The target is the bacterial ribosomal silencing factor RsfS.

Target sequence: MVTKEKTKNRDMLEKIITYANEKKPDLIKIMNVGKITSLTDYFVIIKGSSNIHLRSIADNIKKKMKENGQNVWHMEGYENAKWILMDYVDIVIHIFDEETYYYYDIESLWGNAEVETLKTGE

Starting minibinder sequence: MSEDLETAIRPLVRIIMKFAKMDDEEAEELAEGLAELAEEFAGDDEELEERFWRALMKALKDLIDNPEESGLTPEEFIEKVREFLKEN

Modelled complex:
């Protein structure tokens, strides 16, 4: 029997990826962190270019998710737009510009997480 | 505190709360405490800010790598950062 919670989170994840891709980010990675913490199942890592580009990605995700009945719980860093975080409780989205992405070396933090890298522009 | 460190603190706190099992009130306390520690330790000194950043990332990575130690208060996490600051 498939649990409704796993199906709900996978549906939500796929929508987030779709909405992010509408703004043509450079990179999307999905990290399954549910084995590392019980409070969140996925981190979604998105690399964009400019602050305007990052804000447009965040805006599109927020708008389209709200239209699907999912409000963001917390959003951080929108004004500076070098690292925008969107917390949807079971999924946390991280949107970086290129310089900030490499400065923090985000992938090295999640050594125990399963990682899926998605090519954008498809 | 530099623009780079300001950019990172609040998103990092949101990450830390997921692994330390903090609620929103604790996360806010942590954000304020880390900003205060960064200013106290480094002020505007870029070399000391880099040391602060490395200590913060070591504390976070230690938390991620040791899930059995995951129930930290903001004060306990800040103390973990202080201990890593002593290690260079």
């Amino acid at each position: 029997m498939v649990t409704k919670e796993k199906t709900k989170n996978r549906d939500m994840l796929e929508k987030i990826i779709t909405y992010a891709n509408e703004k043509k980010p450079d990179l999307i990675k999905i990290m399954n962190v549910g084995k590392i913490t019980s409070l969140t199942d996925y981190f979604v890592i998105i690399k964009g270019s400019s602050n305007i580009h990052l804000r447009s990605i965040a805006d599109n995700i927020k708008k389209k998710m709200k239209e699907n009945g999912q409000n963001v719980w917390h959003m951080e860093g929108y004004e500076n737009a070098k690292w925008i975080l969107m917390d949807y409780v079971d999924i946390v989205i991280h949107i970086f510009d290129e310089e900030t992405y490499y400065y923090y070396d985000i992938e090295s933090l999640w050594g125990n997480a399963e990682v899926e890298t998605l090519k954008t522009g498809e | 505190m530099s623009e780079d460190l300001e950019t990172a603190i609040r998103p990092l706190v949101r990450i830390i709360m997921k692994f330390a099992k903090m609620d929103d009130e604790e996360a806010e306390e942590l954000a304020e405490g880390l900003a205060e520690l960064a200013e106290e330790f480094a002020g505007d000194d870029e070399e000391l800010e880099e040391r602060f950043w490395r200590a913060l990332m070591k504390a976070l990575k230690d938390l991620i790598d040791n899930p059995e130690e995951s129930g930290l208060t903001p004060e306990e996490f800040i103390e973990k950062v202080r201990e890593f600051l002593k290690e260079n």

Every structure and binding outcome described here comes from computational prediction rather than measurement.

## Round 1: I15R, D24N, D65E

Together, I15R, D24N and D65E are predicted to weaken binding greatly. In the starting design, I15 on helix 1 rests against the target's F43, W83, H94 and W110, while binder residues D24 and D65 lie at the fringe of the interface. The variant cannot be placed reliably, but burying a charged arginine among aromatic rings is a likely cost. The starting design remains the current lead.

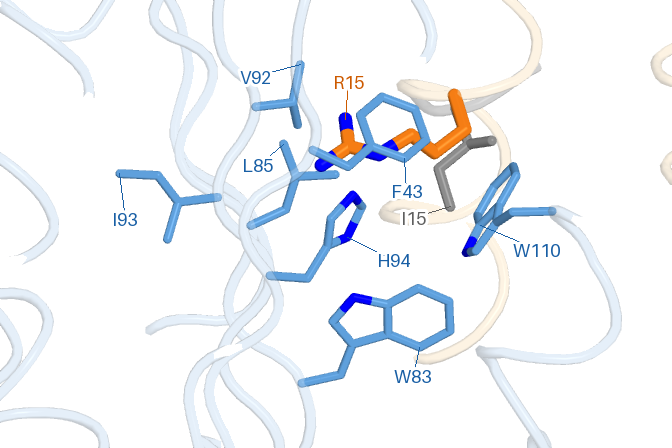
I15R, overlaid on the earlier design's pose near target F43, W83, H94 and W110, with the old side chain gray, the new one orange and target residues blue. Only one of the repeated predictions is pictured each time, with dashes for its possible hydrogen bonds; the text goes by what most predictions agree on, which may be fewer bonds.

## Round 2: R10T, K61M, I64M

Predicted affinity decreases sharply with R10T, K61M and I64M. In the lead, R10 forms a salt bridge with target E76. On helix 3, I64 meets target L109 and W110, and K61 grazes the surface. No dependable binding mode emerges, so the lost charge and the exchange of branched isoleucine for flexible methionine are only possible causes.

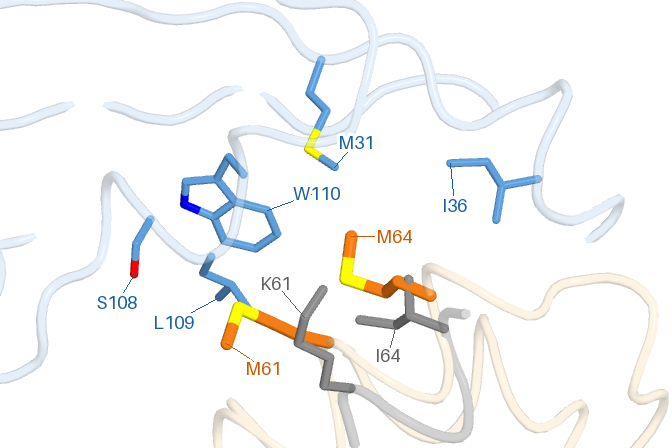
I64M and K61M near target I36, S108, L109 and W110.

## Round 3: L12N, R14K, F19W

The calculation strongly disfavors L12N, R14K and F19W, all on helix 1. The lead's L12 touches target W83, its R14 pairs with target D87, and its F19 sits against target I36, T37 and F43. The new contacts are uncertain. Lysine keeps the charge, but asparagine removes nonpolar surface, and tryptophan may be too large for the phenylalanine's space.

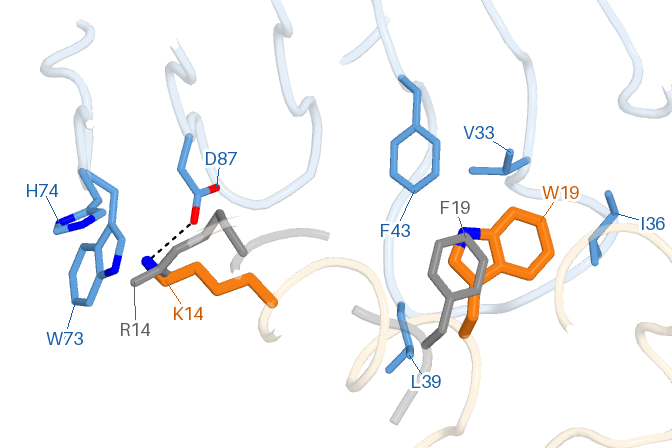
F19W and R14K with target I36, L39, F43, H74 and D87.

## Round 4: A8E, L60F, I64H

A8E, L60F and I64H are predicted to destabilize the complex severely. The binder's small A8 tucks against target W83 and Y104, and its L60 and I64 cover target L109. Glutamate plausibly brings too much size and charge to the first site, and rigid rings may crowd the second, though the variant's position is too uncertain to check.

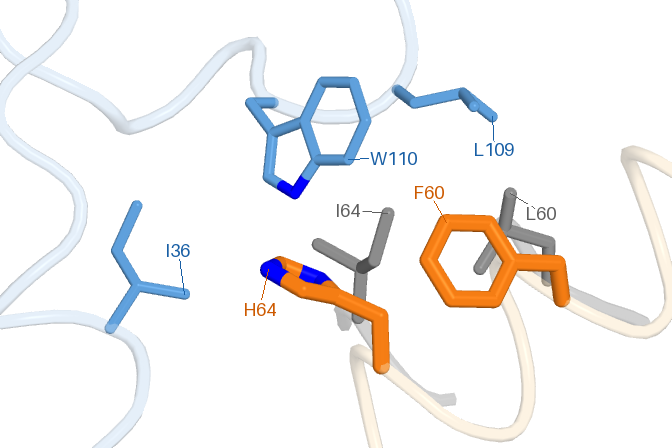
I64H and L60F beside target I36, L109 and W110.

## Round 5: D4I, P11W, R14H

With D4I, P11W and R14H, predicted affinity decreases. The lead's D4 makes a backbone hydrogen bond to target Y104, and its P11 lies against target E76 and W83. The variant has no trustworthy placement. Tryptophan may overfill the proline's site, and the shorter, mostly neutral histidine is unlikely to keep the salt bridge to target D87.

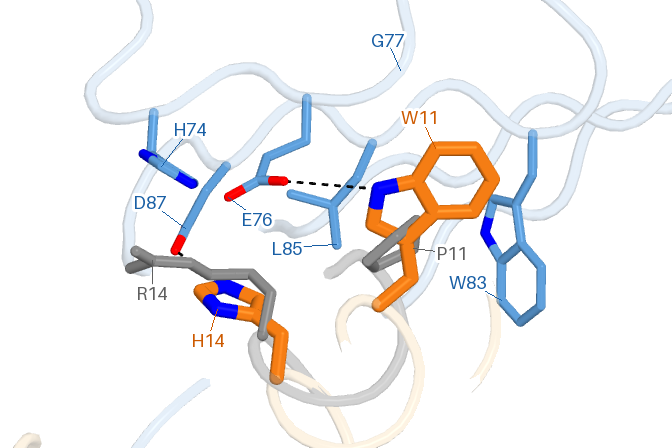
P11W and R14H near target H74, E76, W83 and D87.

## Round 6: A8L, L60T, K61F

The combination of A8L, L60T and K61F is heavily disfavored by the calculation, which leaves the binding mode unresolved. Leucine is nonpolar like alanine, so any trouble at binder position 8 probably comes from bulk against target W83 and Y104. The smaller, more polar threonine could also cover target L109 less well.

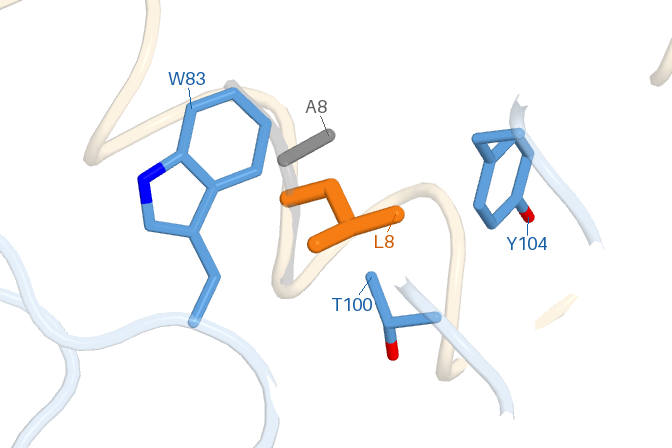
A8L with target W83, T100 and Y104.

## Round 7: D4V, I15N, P67L

D4V, I15N and P67L are predicted to weaken binding. The lead's P67, in a loop, only brushes target I36, whereas its I15 occupies the target's aromatic patch. Asparagine there would probably shed water without finding good hydrogen-bond partners. With no reliable model of this complex, the other substitutions cannot be excluded as causes.

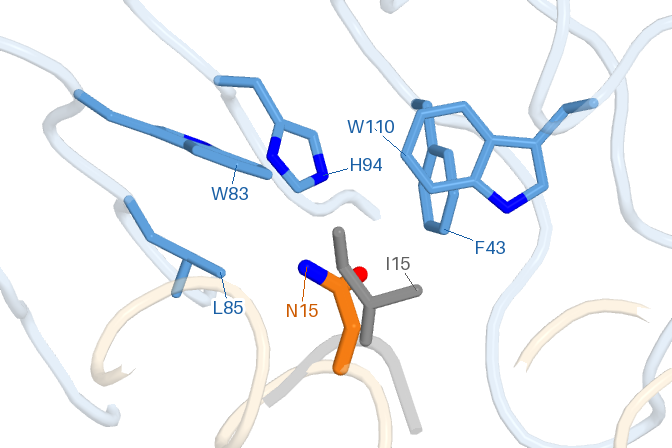
I15N among target F43, W83, L85, H94 and W110.

## Round 8: R10E, I15L, L60V

A large decrease in predicted affinity follows R10E, I15L and L60V, and the binder's orientation becomes unclear. R10E puts a negative charge where arginine pairs with target E76, so repulsion is plausible. The milder changes may matter too: leucine branches differently from isoleucine, and valine has less reach toward target L109.

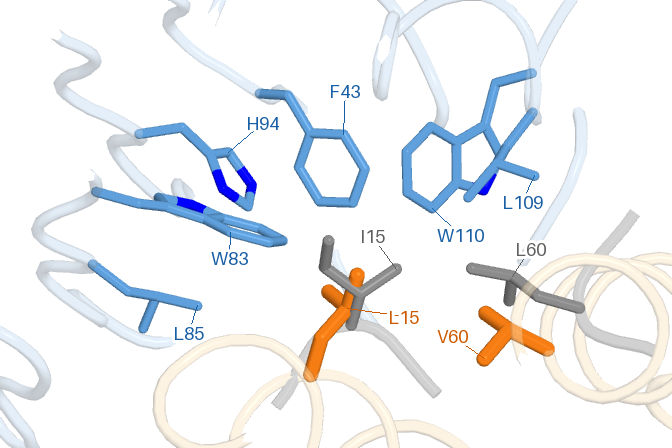
I15L and L60V near target F43, W83, L109 and W110.

## Round 9: D4P, R10F, L12H

D4P, R10F and L12H are predicted to destabilize the complex greatly. No credible arrangement is found, leaving only the lead's contacts to reason from. Phenylalanine cannot form the salt bridge to target E76, histidine puts a polar ring beside target W83, and proline might disturb the binder's backbone near target Y104.

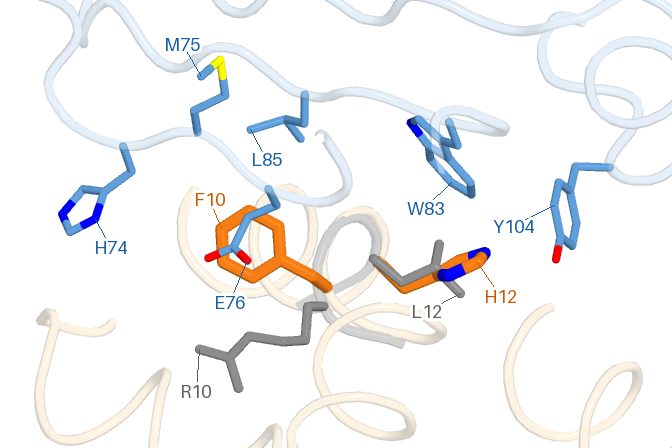
L12H and R10F, overlaid on the earlier design's pose, with target E76, W83 and Y104.

## Round 10: P11E, D24E, K61V

P11E, D24E and K61V are strongly disfavored by the calculation. The lead's D24 and K61 hardly reach the target, which points toward P11E, where a new carboxylate would sit close to target E76. This is an inference, since the variant's contacts cannot be assigned. The starting design is still the current lead.

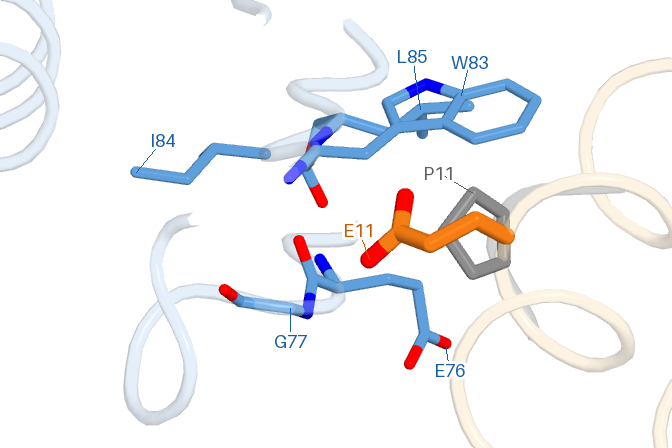
P11E, overlaid on the earlier design's pose, near target E76, W83 and L85.

## Round 11: R14W, K21G, E36D

R14W, K21G and E36D leave predicted affinity essentially unchanged. Like the arginine, binder W14 lies against target H74 and L85, and it replaces the salt bridge to target D87 with a hydrogen bond. Glycine gives up the binder loop's contact with target L39, while binder position 36 stays off the interface. Tryptophan seems tolerated, although gains and losses may cancel. None of these substitutions is kept.

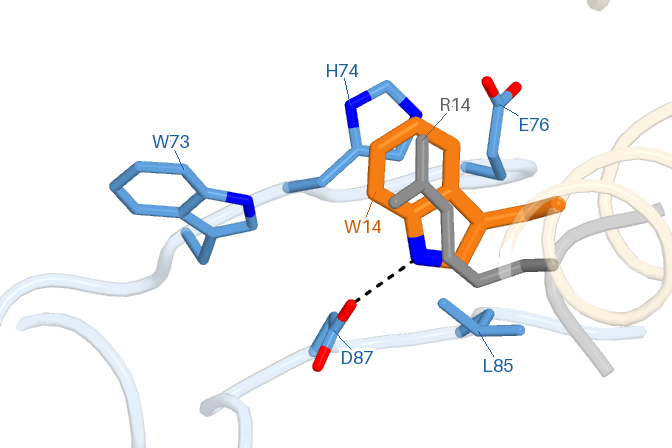
R14W with target W73, H74, E76, L85 and D87.

## Round 12: T7Q, P11N, R14W

T7Q, P11N and R14W are predicted to strengthen binding greatly. Where binder T7 leans on target K82, the longer Q7 hydrogen-bonds to target E76 and reaches target G77 and N80. Binder N11 keeps the contact with target W83 and hydrogen-bonds to its backbone, which a proline side chain cannot do. Binder W14 covers target L85 and now hydrogen-bonds to target H74 and E76.

Neutral hydrogen-bonding groups appear to suit these target strands. Because R14W brings no net gain in round 11, Q7 and N11 probably contribute, but no single substitution is isolated. All three pass into the new lead.

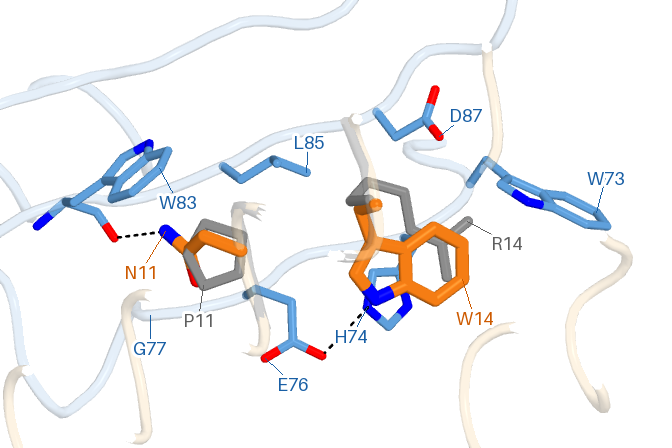
R14W and P11N beside target H74, E76, W83 and L85.

## Round 13: A35L, E50P, N88Q

Predicted affinity increases with A35L, E50P and N88Q. Binder positions 35, on helix 2, and 88, at the chain's end, make no lasting target contact, and position 50 on helix 3 only skims target Y103 before and after. These contacts do not explain the gain.

Elsewhere, the binder's W14, M17 and D24 now meet target W73, while its R10 loses the salt bridge to target E76. A small shift in how the helices sit could be responsible. This variant becomes the current lead.

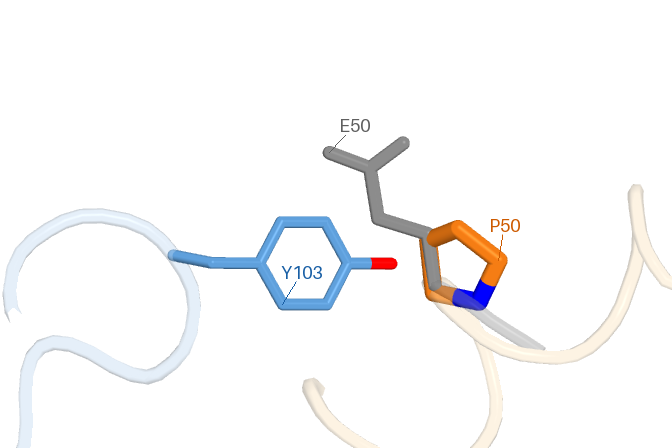
E50P next to target Y103.

## Round 14: L12Q, K18E, I64F

L12Q, K18E and I64F are predicted to weaken binding drastically. The lead's K18 forms a salt bridge with target D87, hydrogen-bonds to the backbone of target V89, and runs along target L39 and T40. Glutamate would be expected to repel the aspartate and cannot donate that hydrogen bond. The variant has no well-defined position, however, and the other changes may add to the loss.

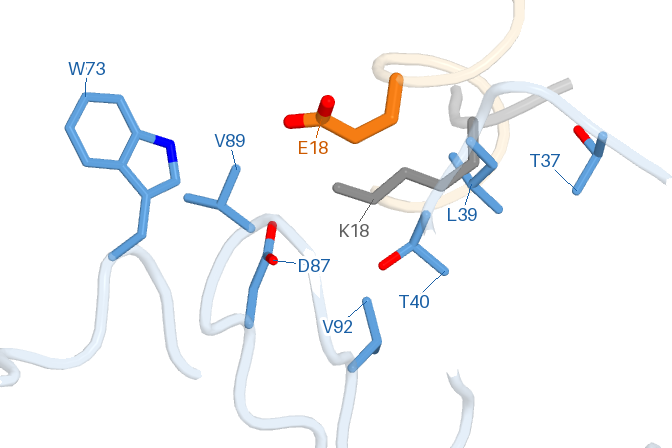
K18E near target T37, L39, T40, D87 and V89.

## Round 15: Q7T, P50A, W53R

The calculation strongly disfavors Q7T, P50A and W53R. Back at binder position 7, threonine touches target N80 but lacks glutamine's hydrogen bond to target E76. On helix 3, W53 lies against target W83 and Y104 and bonds to the latter's backbone. Arginine bonds to target Y103 instead and loses touch with target W83. Binder position 50 remains marginal, so the likelier costs are at 7 and 53.

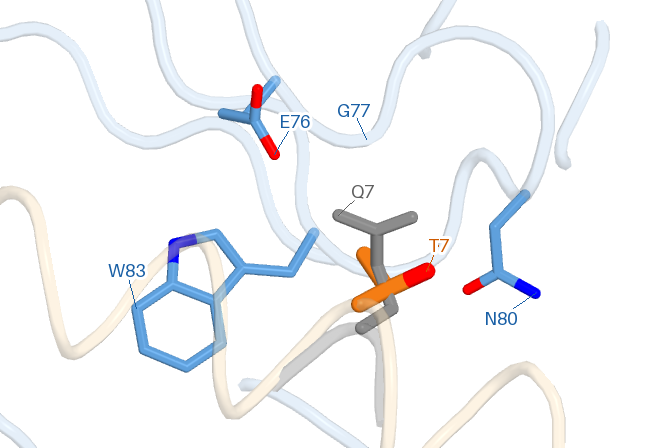
Q7T with target E76, G77, N80 and W83.

## Round 16: R10F, F19L, P50Q

R10F, F19L and P50Q are predicted to destabilize the complex. Binder L19 touches target L39 in place of phenylalanine's partners, target I36 and T37. Binder position 10 stays peripheral, and Q50 moves closer to target Y103. Meanwhile, binder W14 trades its hydrogen bonds to target H74 and E76 for bonding to target D87. Either that shift or the missing ring at position 19 could account for the result.

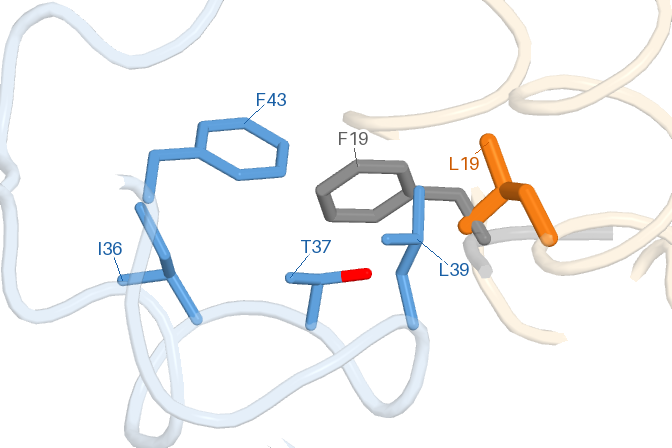
F19L beside target I36, T37, L39 and F43.

## Round 17: L12N, K18L, I64T

With L12N, K18L and I64T, predicted affinity decreases steeply. Binder L18 still touches target L39 but loses the lysine's salt bridge and hydrogen bonds, suggesting that nonpolar contact alone is insufficient here. Binder N12 has no consistent partner, and T64 meets target W110 instead of L109. The binder's W14 again switches its hydrogen bonding to target D87. The current lead stands.

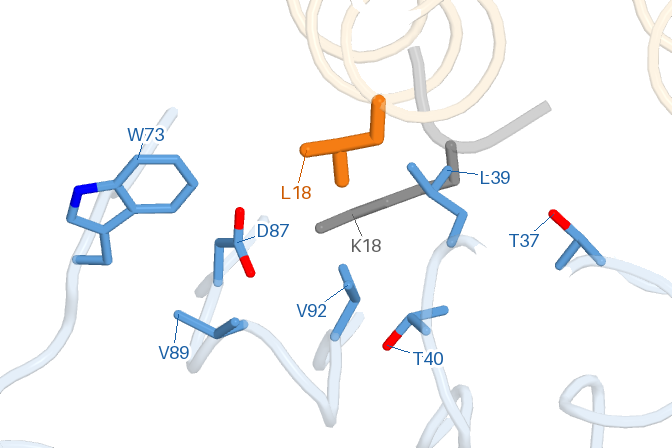
K18L near target T37, L39, T40, D87 and V89.

## The final design and what RsfS wants

The best design overall comes from round 13. It carries T7Q, P11N, R14W, A35L, E50P and N88Q, has a confidently modelled interface, and is predicted to bind far more strongly than the start.

Final sequence: MSEDLEQAIRNLVWIIMKFAKMDDEEAEELAEGLLELAEEFAGDDEELEPRFWRALMKALKDLIDNPEESGLTPEEFIEKVREFLKEQ

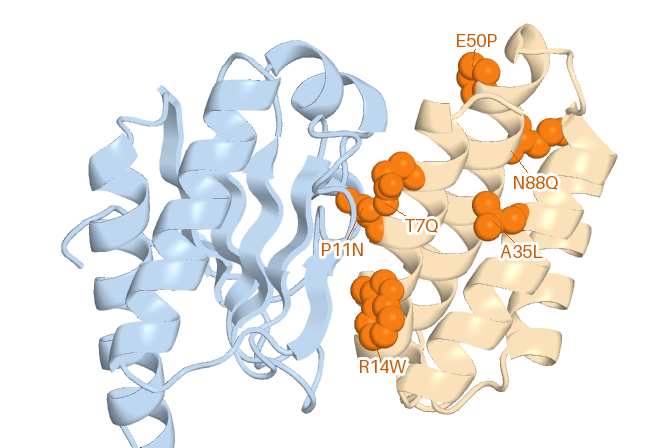
The final complex, with the target pale blue, the binder pale orange and side chains that differ from the start as orange spheres.

The predictions favor an interface carried mainly by binder helix 1, although the preferences at each position are inferred from substitutions made in groups. Facing the target's W73, H74, E76 and W83 region, they favor neutral amides at binder positions 7 and 11 together with tryptophan at 14. Lysine at 18 supplies a positive charge for target D87 and a donor for the backbone of target V89.

The nonpolar contacts appear to depend on shape. The favored binder keeps a small alanine at 8, isoleucine at 15 against target F43, W83 and H94, and phenylalanine at 19. On helix 3, it uses W53 to span target W83 and Y104, and M57, L60 and I64 to cover target L109.

The calculations argue against combinations that put acids at binder positions 8, 10, 11 or 18, polar side chains at 12 or 15, or extra bulk at 8 or 11. Every tested combination that alters 19, 53, 60 or 64 is also disfavored. Positions with little or no target contact still deserve attention, since changes there can raise predicted affinity.